Biochemist: The target is a chitin-binding type-3 domain-containing protein from an unclassified Streptomyces.

Target sequence: MAQSDWDFAKYSVKFAGVTPPTGTPTPTPTPTPTSCKPAWNSSTAYTGGTEVSYEQHNWKAKWWTQNEVPGASTWGPWQDEGAC

Starting antibody Fv, with heavy (HC) and light (LC) chains each numbered sequentially: VH: DVQLQESGPSLVKPSQTLSLTCSVTGDSVTRIPSSWIRKFPGNRLEYMGYVNSQGIPFYNPSLKSRISITRDTSKNQYYLDLNSVTTEDTATYYCANIMAEYWGQGTLVTVSA VL: DIVLTQSPATLSVTPGNSVSLSCRASQSIGDNLHWYQQKSHESPRLLIKAASERASGIPSRFSGSGSGTDFTLSINSVETEDFGMYFCQQFMFKFFTFGGGTKLEIK

Modelled complex:
Amino acid sequence: MAQSDWDFAKYSVKFAGVTPPTGTPTPTPTPTPTSCKPAWNSSTAYTGGTEVSYEQHNWKAKWWTQNEVPGASTWGPWQDEGAC
Amino acid sequence: DVQLQESGPSLVKPSQTLSLTCSVTGDSVTRIPSSWIRKFPGNRLEYMGYVNSQGIPFYNPSLKSRISITRDTSKNQYYLDLNSVTTEDTATYYCANIMAEYWGQGTLVTVSA
Amino acid sequence: DIVLTQSPATLSVTPGNSVSLSCRASQSIGDNLHWYQQKSHESPRLLIKAASERASGIPSRFSGSGSGTDFTLSINSVETEDFGMYFCQQFMFKFFTFGGGTKLEIK
């Protein structure tokens, strides 16, 4: 799966205007950015498992929901999936 | 931690209304969406209905004309009313949160003349 | 309404052996399925969340797999405390439903 898609040996960063050091530096891995899902809408019914964005976070519905704001309650239908 | 506990009658006559209470401790009923689930003789479970985080109830269609789930935020309780019971409503009744991660201990209700 | 069909209805097993319990949904529910265990005279206990995530405190001999319409609960090396009823439940759609259950009993 994607966790093994990056390879330090393949990804080298060269600095402009300098002689490369002895030996090729291993690049620091670049985190994969998380894109925002389609925006939450108060009138849309969402089946469990649907992902939306709200206030710069992605959220996944833990069960069927309509008109329940993501993050309004820790017991609510939306699981925070992190910033996007 | 959150605890749920059912209370109410253990015997109800046919045609009457079965009324049960779920007492909640450890958090508020305004934050905990709650549900009622029952287990029939023969080990079949039925999800009867739930109240979502906005206080909107959703009822199993097989029960929709007979069931009411309400809450009292001042007492921190949820209620089940099941109208016009028959002997087929004999079951152990549980309250649980909407995802059924926490369950009360259950209360057996027998419907008998 | 979503129908969850559990099979077999009864499963007899000698402790130490492994078993698989089936839950089949009448339409796709993604991974929106929980598994519960209920022993005699106890409330149901959540075993597996979202098809495959073990609930807190559940032994590693329990595992769940599947998505869409076909789901499996596996119990490796069944122990005597594992006998009882097992139920699946879906939360994908507006009206939540349980499967009919599988009774796991000693052979």

Structural biologist: Every structure and outcome here is computed, so each verdict rests on a prediction and none on an assay.

Biochemist: Judge the mutant with HC Ile98Val, LC Met92Ala and LC Lys94Pro: does binding drop?

Structural biologist: Yes, it is predicted to drop. LC Ala92 keeps its backbone hydrogen bond to target Gly48 but loses methionine's contact with Thr47. HC Val98 and LC Pro94 still meet target Trp63 and Trp64, respectively. No single substitution can be blamed.

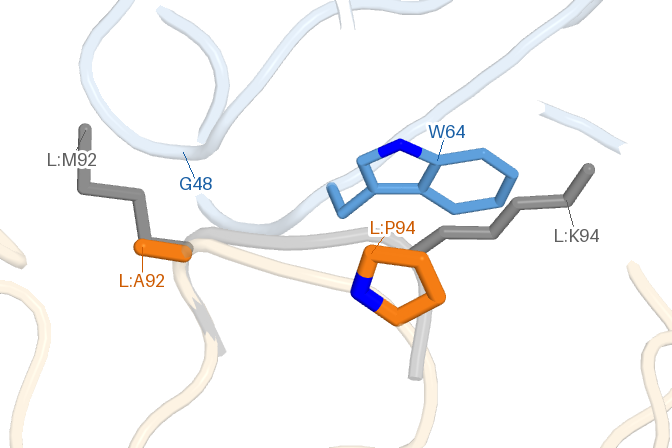
LC Met92Ala and Lys94Pro near target Gly48 and Trp64, with old side chains gray, new ones orange and target residues blue. Dashes in these pictures mark polar contacts in a single prediction; a bond that most other predictions lack is treated as absent in the text.

Biochemist: What is the impact of HC Ile98Phe with HC Met99Trp?

Structural biologist: Predicted binding strength falls sharply. Both CDR-H3 positions still touch target Trp63, and the tryptophan also reaches Trp6 and Lys62, but the binder shifts. Two bulky rings may be too much here.

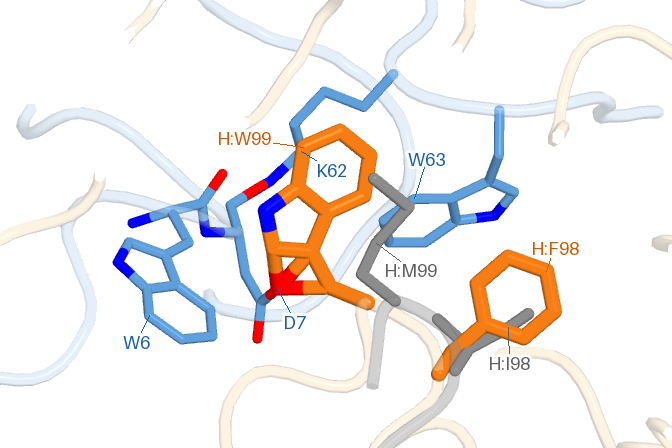
HC Ile98Phe and Met99Trp with target Trp6, Asp7, Lys62 and Trp63.

Biochemist: Is HC Phe58Leu with LC Asn32Asp bad news?

Structural biologist: Neither good nor bad, in the model. Leucine takes over the packing on target Trp64. LC Asp32 loses asparagine's hydrogen bonds to the backbone of target Gly48 and Gly49. New contacts may compensate: HC Met99 with target Lys62, and LC Met92 with target Gly48.

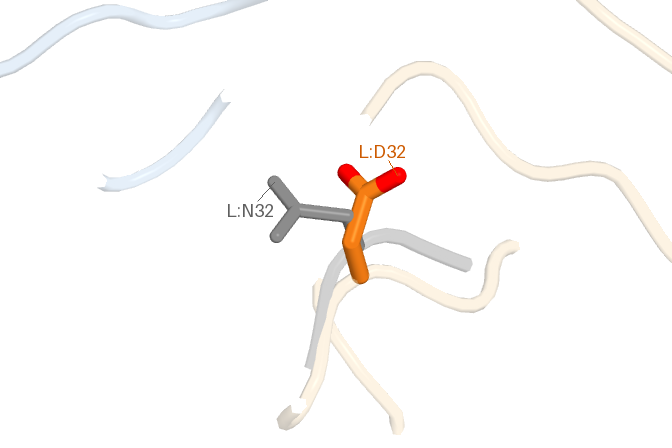
LC Asn32Asp, with no target residue close enough to draw.

Biochemist: What consequence does LC Phe93Ile have?

Structural biologist: Predicted binding becomes weaker. The phenylalanine in CDR-L3 rests against target Thr47, whereas isoleucine only grazes Thr47 and Trp64. The shorter, branched side chain probably cannot cover that surface.

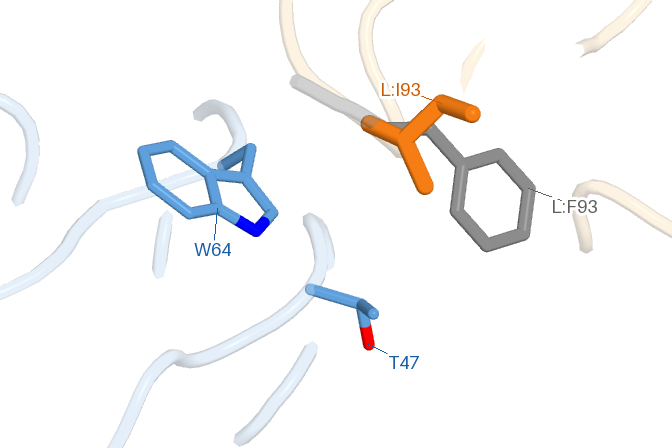
LC Phe93Ile beside target Thr47 and Trp64.

Biochemist: Judge HC Gln54Arg: does binding drop?

Structural biologist: No, it climbs in the prediction. This CDR-H2 arginine keeps glutamine's hydrogen bond to the backbone of target Asn67 and adds packing against Asn67 and Glu68 as the binder repositions. Its length and positive charge plausibly suit that acidic spot. This becomes the working design.

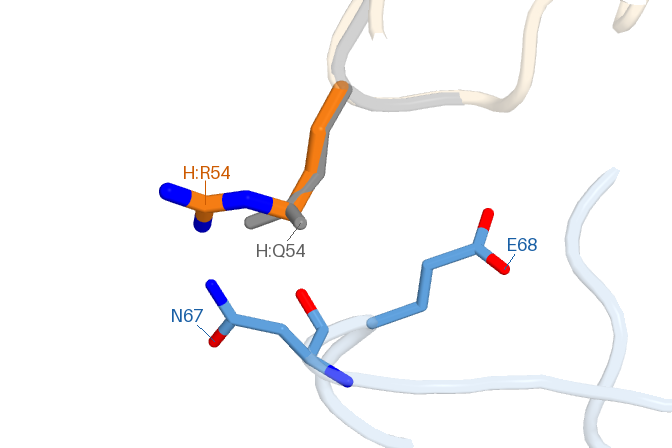
HC Gln54Arg beside target Asn67 and Glu68.

Biochemist: What is the impact of HC Pro33Phe with LC Phe91Leu?

Structural biologist: Modelled binding strength is essentially unaffected. HC Phe33 adds target Ser73 to its Trp75 contact, while LC Leu91 keeps target Trp63 but loses Lys62. Elsewhere, HC Arg31 bonds to target Ser73 and LC Asp31 pairs with target Lys60, but LC Asn32 loses its bond to target Gly48. The changes may cancel, and neither substitution is kept.

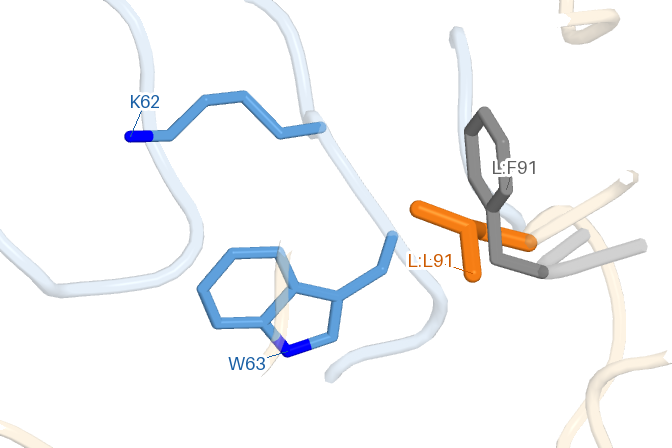
LC Phe91Leu beside target Lys62 and Trp63.

Biochemist: Is HC Ile32Tyr with LC Phe93Tyr and LC Lys94Met bad news?

Structural biologist: Yes, the prediction is for weaker binding. The three retain their respective target partners, Trp75, Thr47 and Trp64. However, HC Val2 and Tyr102 lose contact with target Trp75, perhaps crowded out by the new HC tyrosine. An extra hydrogen bond from HC Arg54 to target Asn67 does not make up the difference.

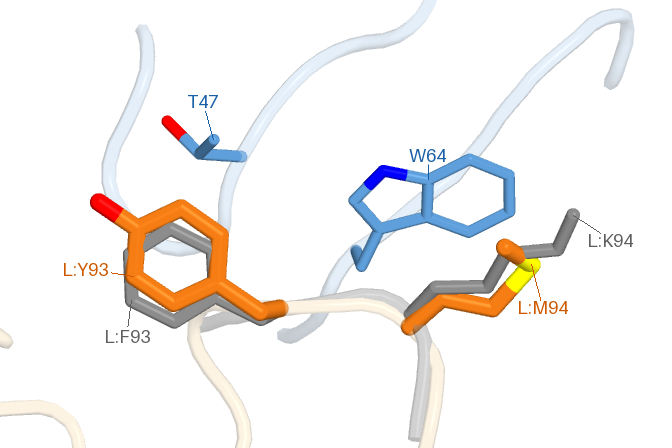
LC Phe93Tyr and Lys94Met with target Thr47 and Trp64.

Biochemist: What follows from HC Arg31Ile, LC Ser56Asn and LC Phe93Ile together?

Structural biologist: Binding is expected to weaken. The first two positions hardly touch the target before or after, and LC Ile93 again loses the firm contact with target Thr47, which was costly on its own. The binder also moves, and HC Asp27 loses its hydrogen bond to target Trp75 while HC Thr30 settles against that ring.

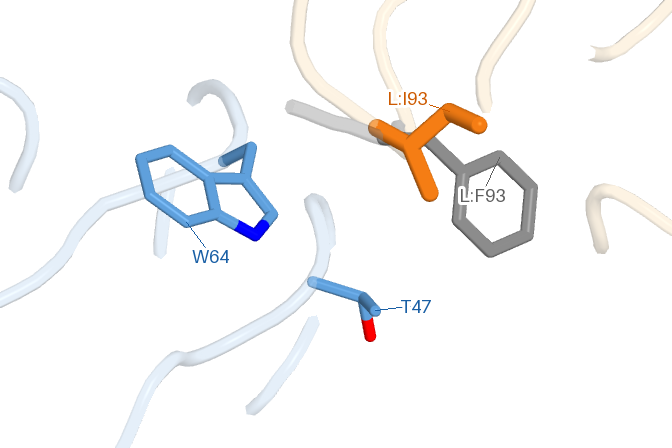
LC Phe93Ile near target Thr47 and Trp64.

Biochemist: Judge HC Ser53Thr, HC Met99Glu and LC Asn32Val together: does binding drop?

Structural biologist: No, predicted binding climbs. Threonine preserves serine's hydrogen bonds to target Glu68, and glutamate still lies against target Trp63. Valine stays on target Gly48, though without a hydrogen bond. The binder shifts and LC Asp31 forms a salt bridge with target Lys60, which may help, but the credit cannot be divided. All three join the working design.

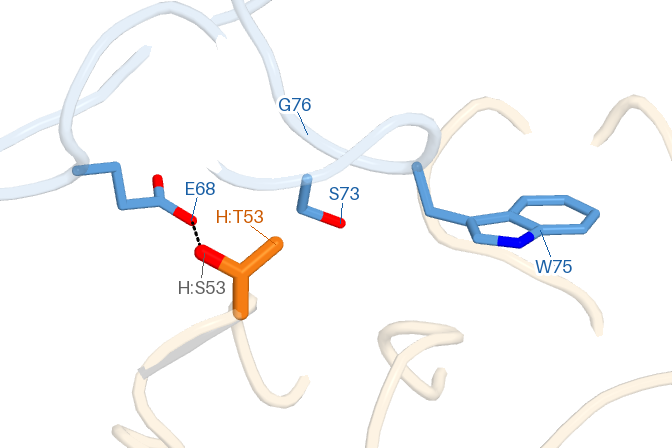
HC Ser53Thr with target Glu68, Ser73, Trp75 and Gly76.

Biochemist: What is the impact of HC Phe58Tyr?

Structural biologist: Computed binding strength is about the same. Either ring packs against target Trp64, and the added hydroxyl finds no evident partner. Phenylalanine stays.

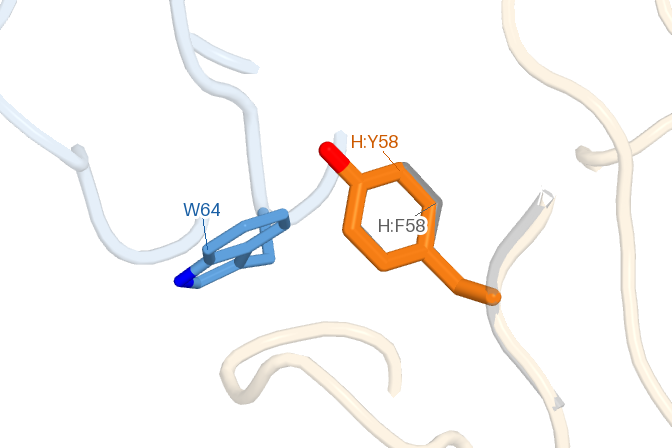
HC Phe58Tyr beside target Trp64.

Biochemist: Is HC Ile98Val alone bad news?

Structural biologist: Neither good nor bad, as predicted. Valine is one carbon smaller and still reaches target Trp63. That hints that the first mutant suffered from its LC substitutions, although the background differs. Isoleucine stays.

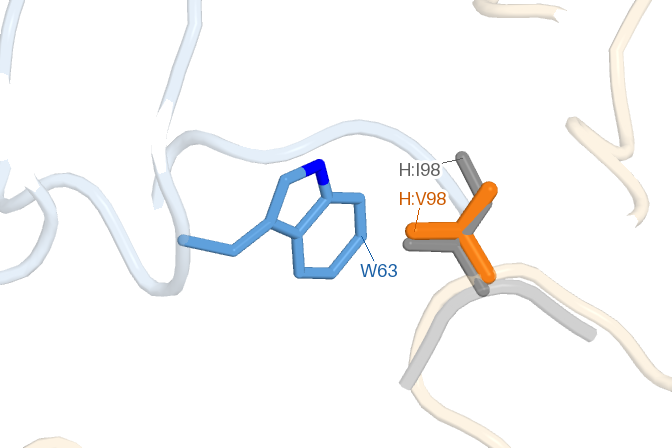
HC Ile98Val beside target Trp63.

Biochemist: What consequence does HC Asp27Glu with HC Tyr50Ile have?

Structural biologist: Modelled binding becomes weaker. Glutamate touches target Trp75 without aspartate's hydrogen bond, perhaps because the extra carbon misplaces its carboxylate. HC position 50 loses its faint contact with target Trp64, and the salt bridge from LC Asp31 to target Lys60 disappears. Either substitution could be responsible.

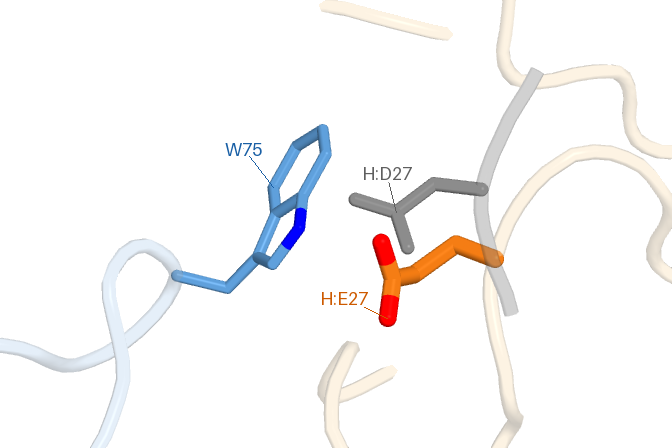
HC Asp27Glu beside target Trp75.

Biochemist: Judge HC Ile32Met with HC Tyr102Thr: does binding drop?

Structural biologist: No, it holds steady in the model. Methionine maintains the packing on target Trp75, while HC Thr102 and Pro33 no longer hold that ring. The contacts do not explain why this costs so little. Neither substitution is kept.

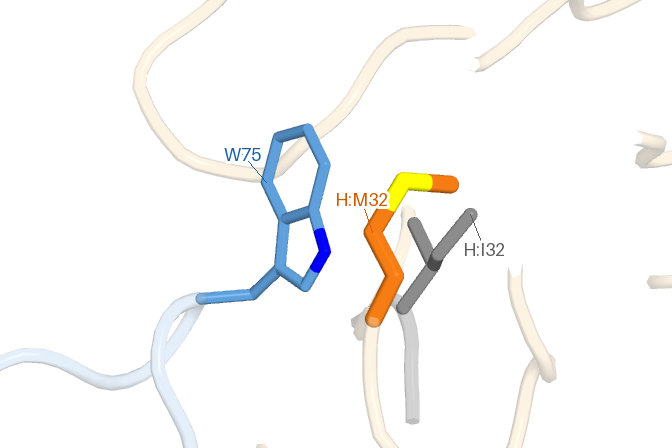
HC Ile32Met beside target Trp75.

Biochemist: What is the impact of HC Ile32Val?

Structural biologist: Predicted binding strength barely changes. Valine also sits against target Trp75, so this CDR-H1 position seems to accept several aliphatic side chains. The working design keeps isoleucine.

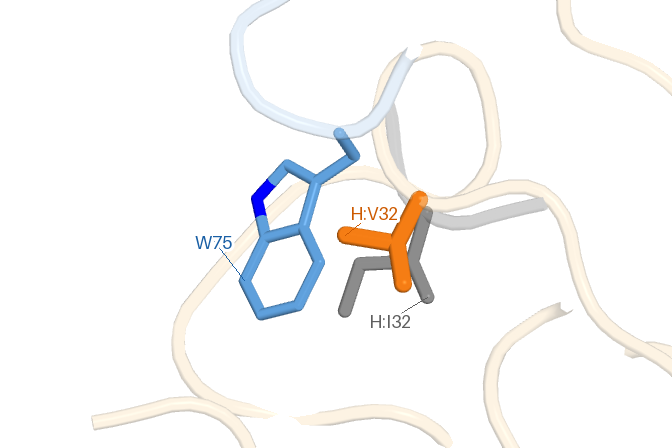
HC Ile32Val beside target Trp75.

Biochemist: Is combining HC Arg54Glu, HC Tyr102Asn and LC Phe91Tyr bad news?

Structural biologist: Yes, predicted binding suffers. HC Glu54 loses the hydrogen bond to target Asn67 and puts a negative charge beside Glu68, a plausible cause. HC Asn102 only brushes target Trp75, while LC Tyr91 preserves the old contacts. None is tested alone.

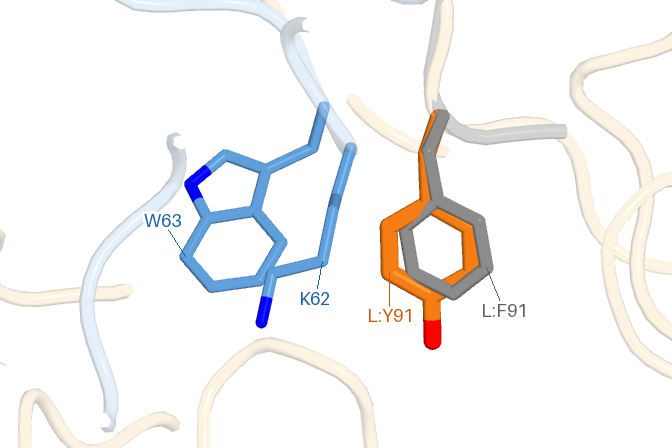
LC Phe91Tyr with target Lys62 and Trp63.

Biochemist: What consequence does LC Phe91Asn with LC Met92Ala have?

Structural biologist: Binding is predicted to become stronger. Both keep their backbone hydrogen bonds, to target Trp64 and Gly48 respectively. Asparagine still packs on target Trp63, alanine gives up Thr47, and HC Asp27 gains packing on target Trp75. Smaller side chains may let CDR-L3 settle better, though the contacts do not establish that. Both enter the working design.

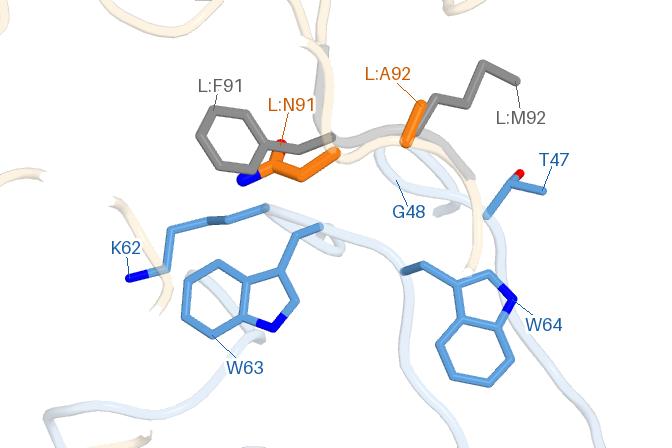
LC Phe91Asn and Met92Ala with target Thr47, Gly48, Lys62, Trp63 and Trp64.

Biochemist: Judge HC Glu99Trp, LC Asn91Trp and LC Phe93Gln together: does binding drop?

Structural biologist: Yes, modelled binding drops. Both tryptophans meet target Trp63, HC Trp99 adds packing and a hydrogen bond at target Lys62, and LC Phe96 gains target Trp64. But LC Gln93 scarcely reaches target Thr47, and HC Asp27 loses its packing on target Trp75. Added bulk or the missing phenylalanine could be the cause.

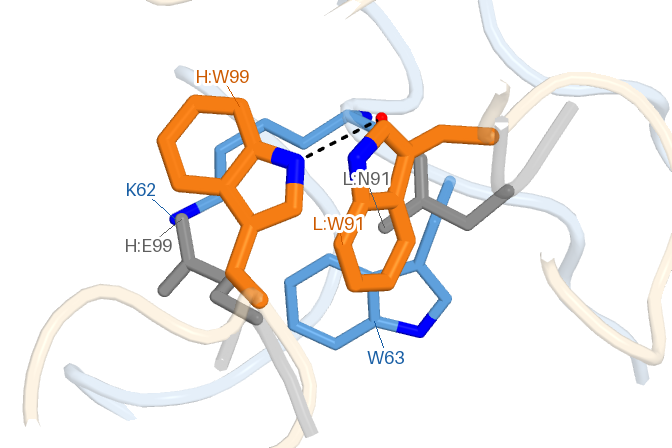
LC Asn91Trp and HC Glu99Trp with target Lys62 and Trp63.

Biochemist: Which design is best overall?

Structural biologist: The one carrying HC Ser53Thr, Gln54Arg and Met99Glu with LC Asn32Val, Phe91Asn and Met92Ala. It is predicted to bind far better than the starting antibody, with a confidently modelled interface.

Final sequence: VH: DVQLQESGPSLVKPSQTLSLTCSVTGDSVTRIPSSWIRKFPGNRLEYMGYVNTRGIPFYNPSLKSRISITRDTSKNQYYLDLNSVTTEDTATYYCANIEAEYWGQGTLVTVSA VL: DIVLTQSPATLSVTPGNSVSLSCRASQSIGDVLHWYQQKSHESPRLLIKAASERASGIPSRFSGSGSGTDFTLSINSVETEDFGMYFCQQNAFKFFTFGGGTKLEIK

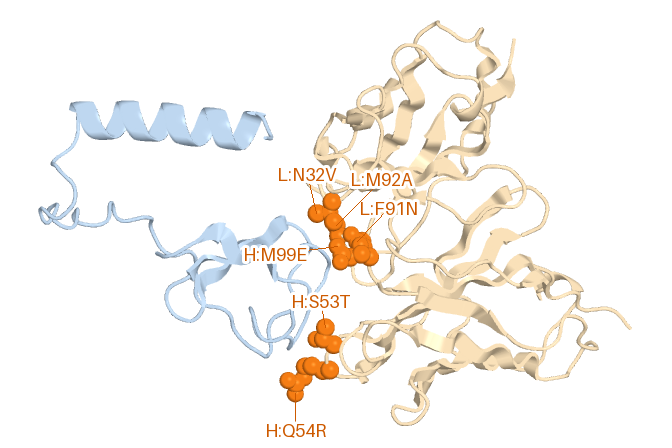
The final complex, with the target pale blue, the binder pale orange and side chains that differ from the start as orange spheres.

Biochemist: What does this target want from a binder?

Structural biologist: The predictions favor covering three of its tryptophans. Trp63 takes a modest aliphatic residue at HC 98, alongside HC Glu99, LC Asn91 and LC Phe96. Trp64 takes a hydrophobic residue at HC 58 and packing from LC Lys94. Trp75 takes an aliphatic residue at HC 32 and a hydrogen bond from HC Asp27.

Around these, the models favor HC Arg54 and a hydroxyl at HC 53 near target Asn67 and Glu68, LC Asp31 opposite target Lys60, and LC Phe93 against target Thr47. LC 91 and 92 bond through their backbones and can be small.

The clearest thing to avoid is replacing LC Phe93, since every mutant that does so is predicted to bind less well. The predictions also disfavor large rings at HC 98 and 99, an acid at HC 54 and replacing LC Lys94, though those lessons come only from combined substitutions.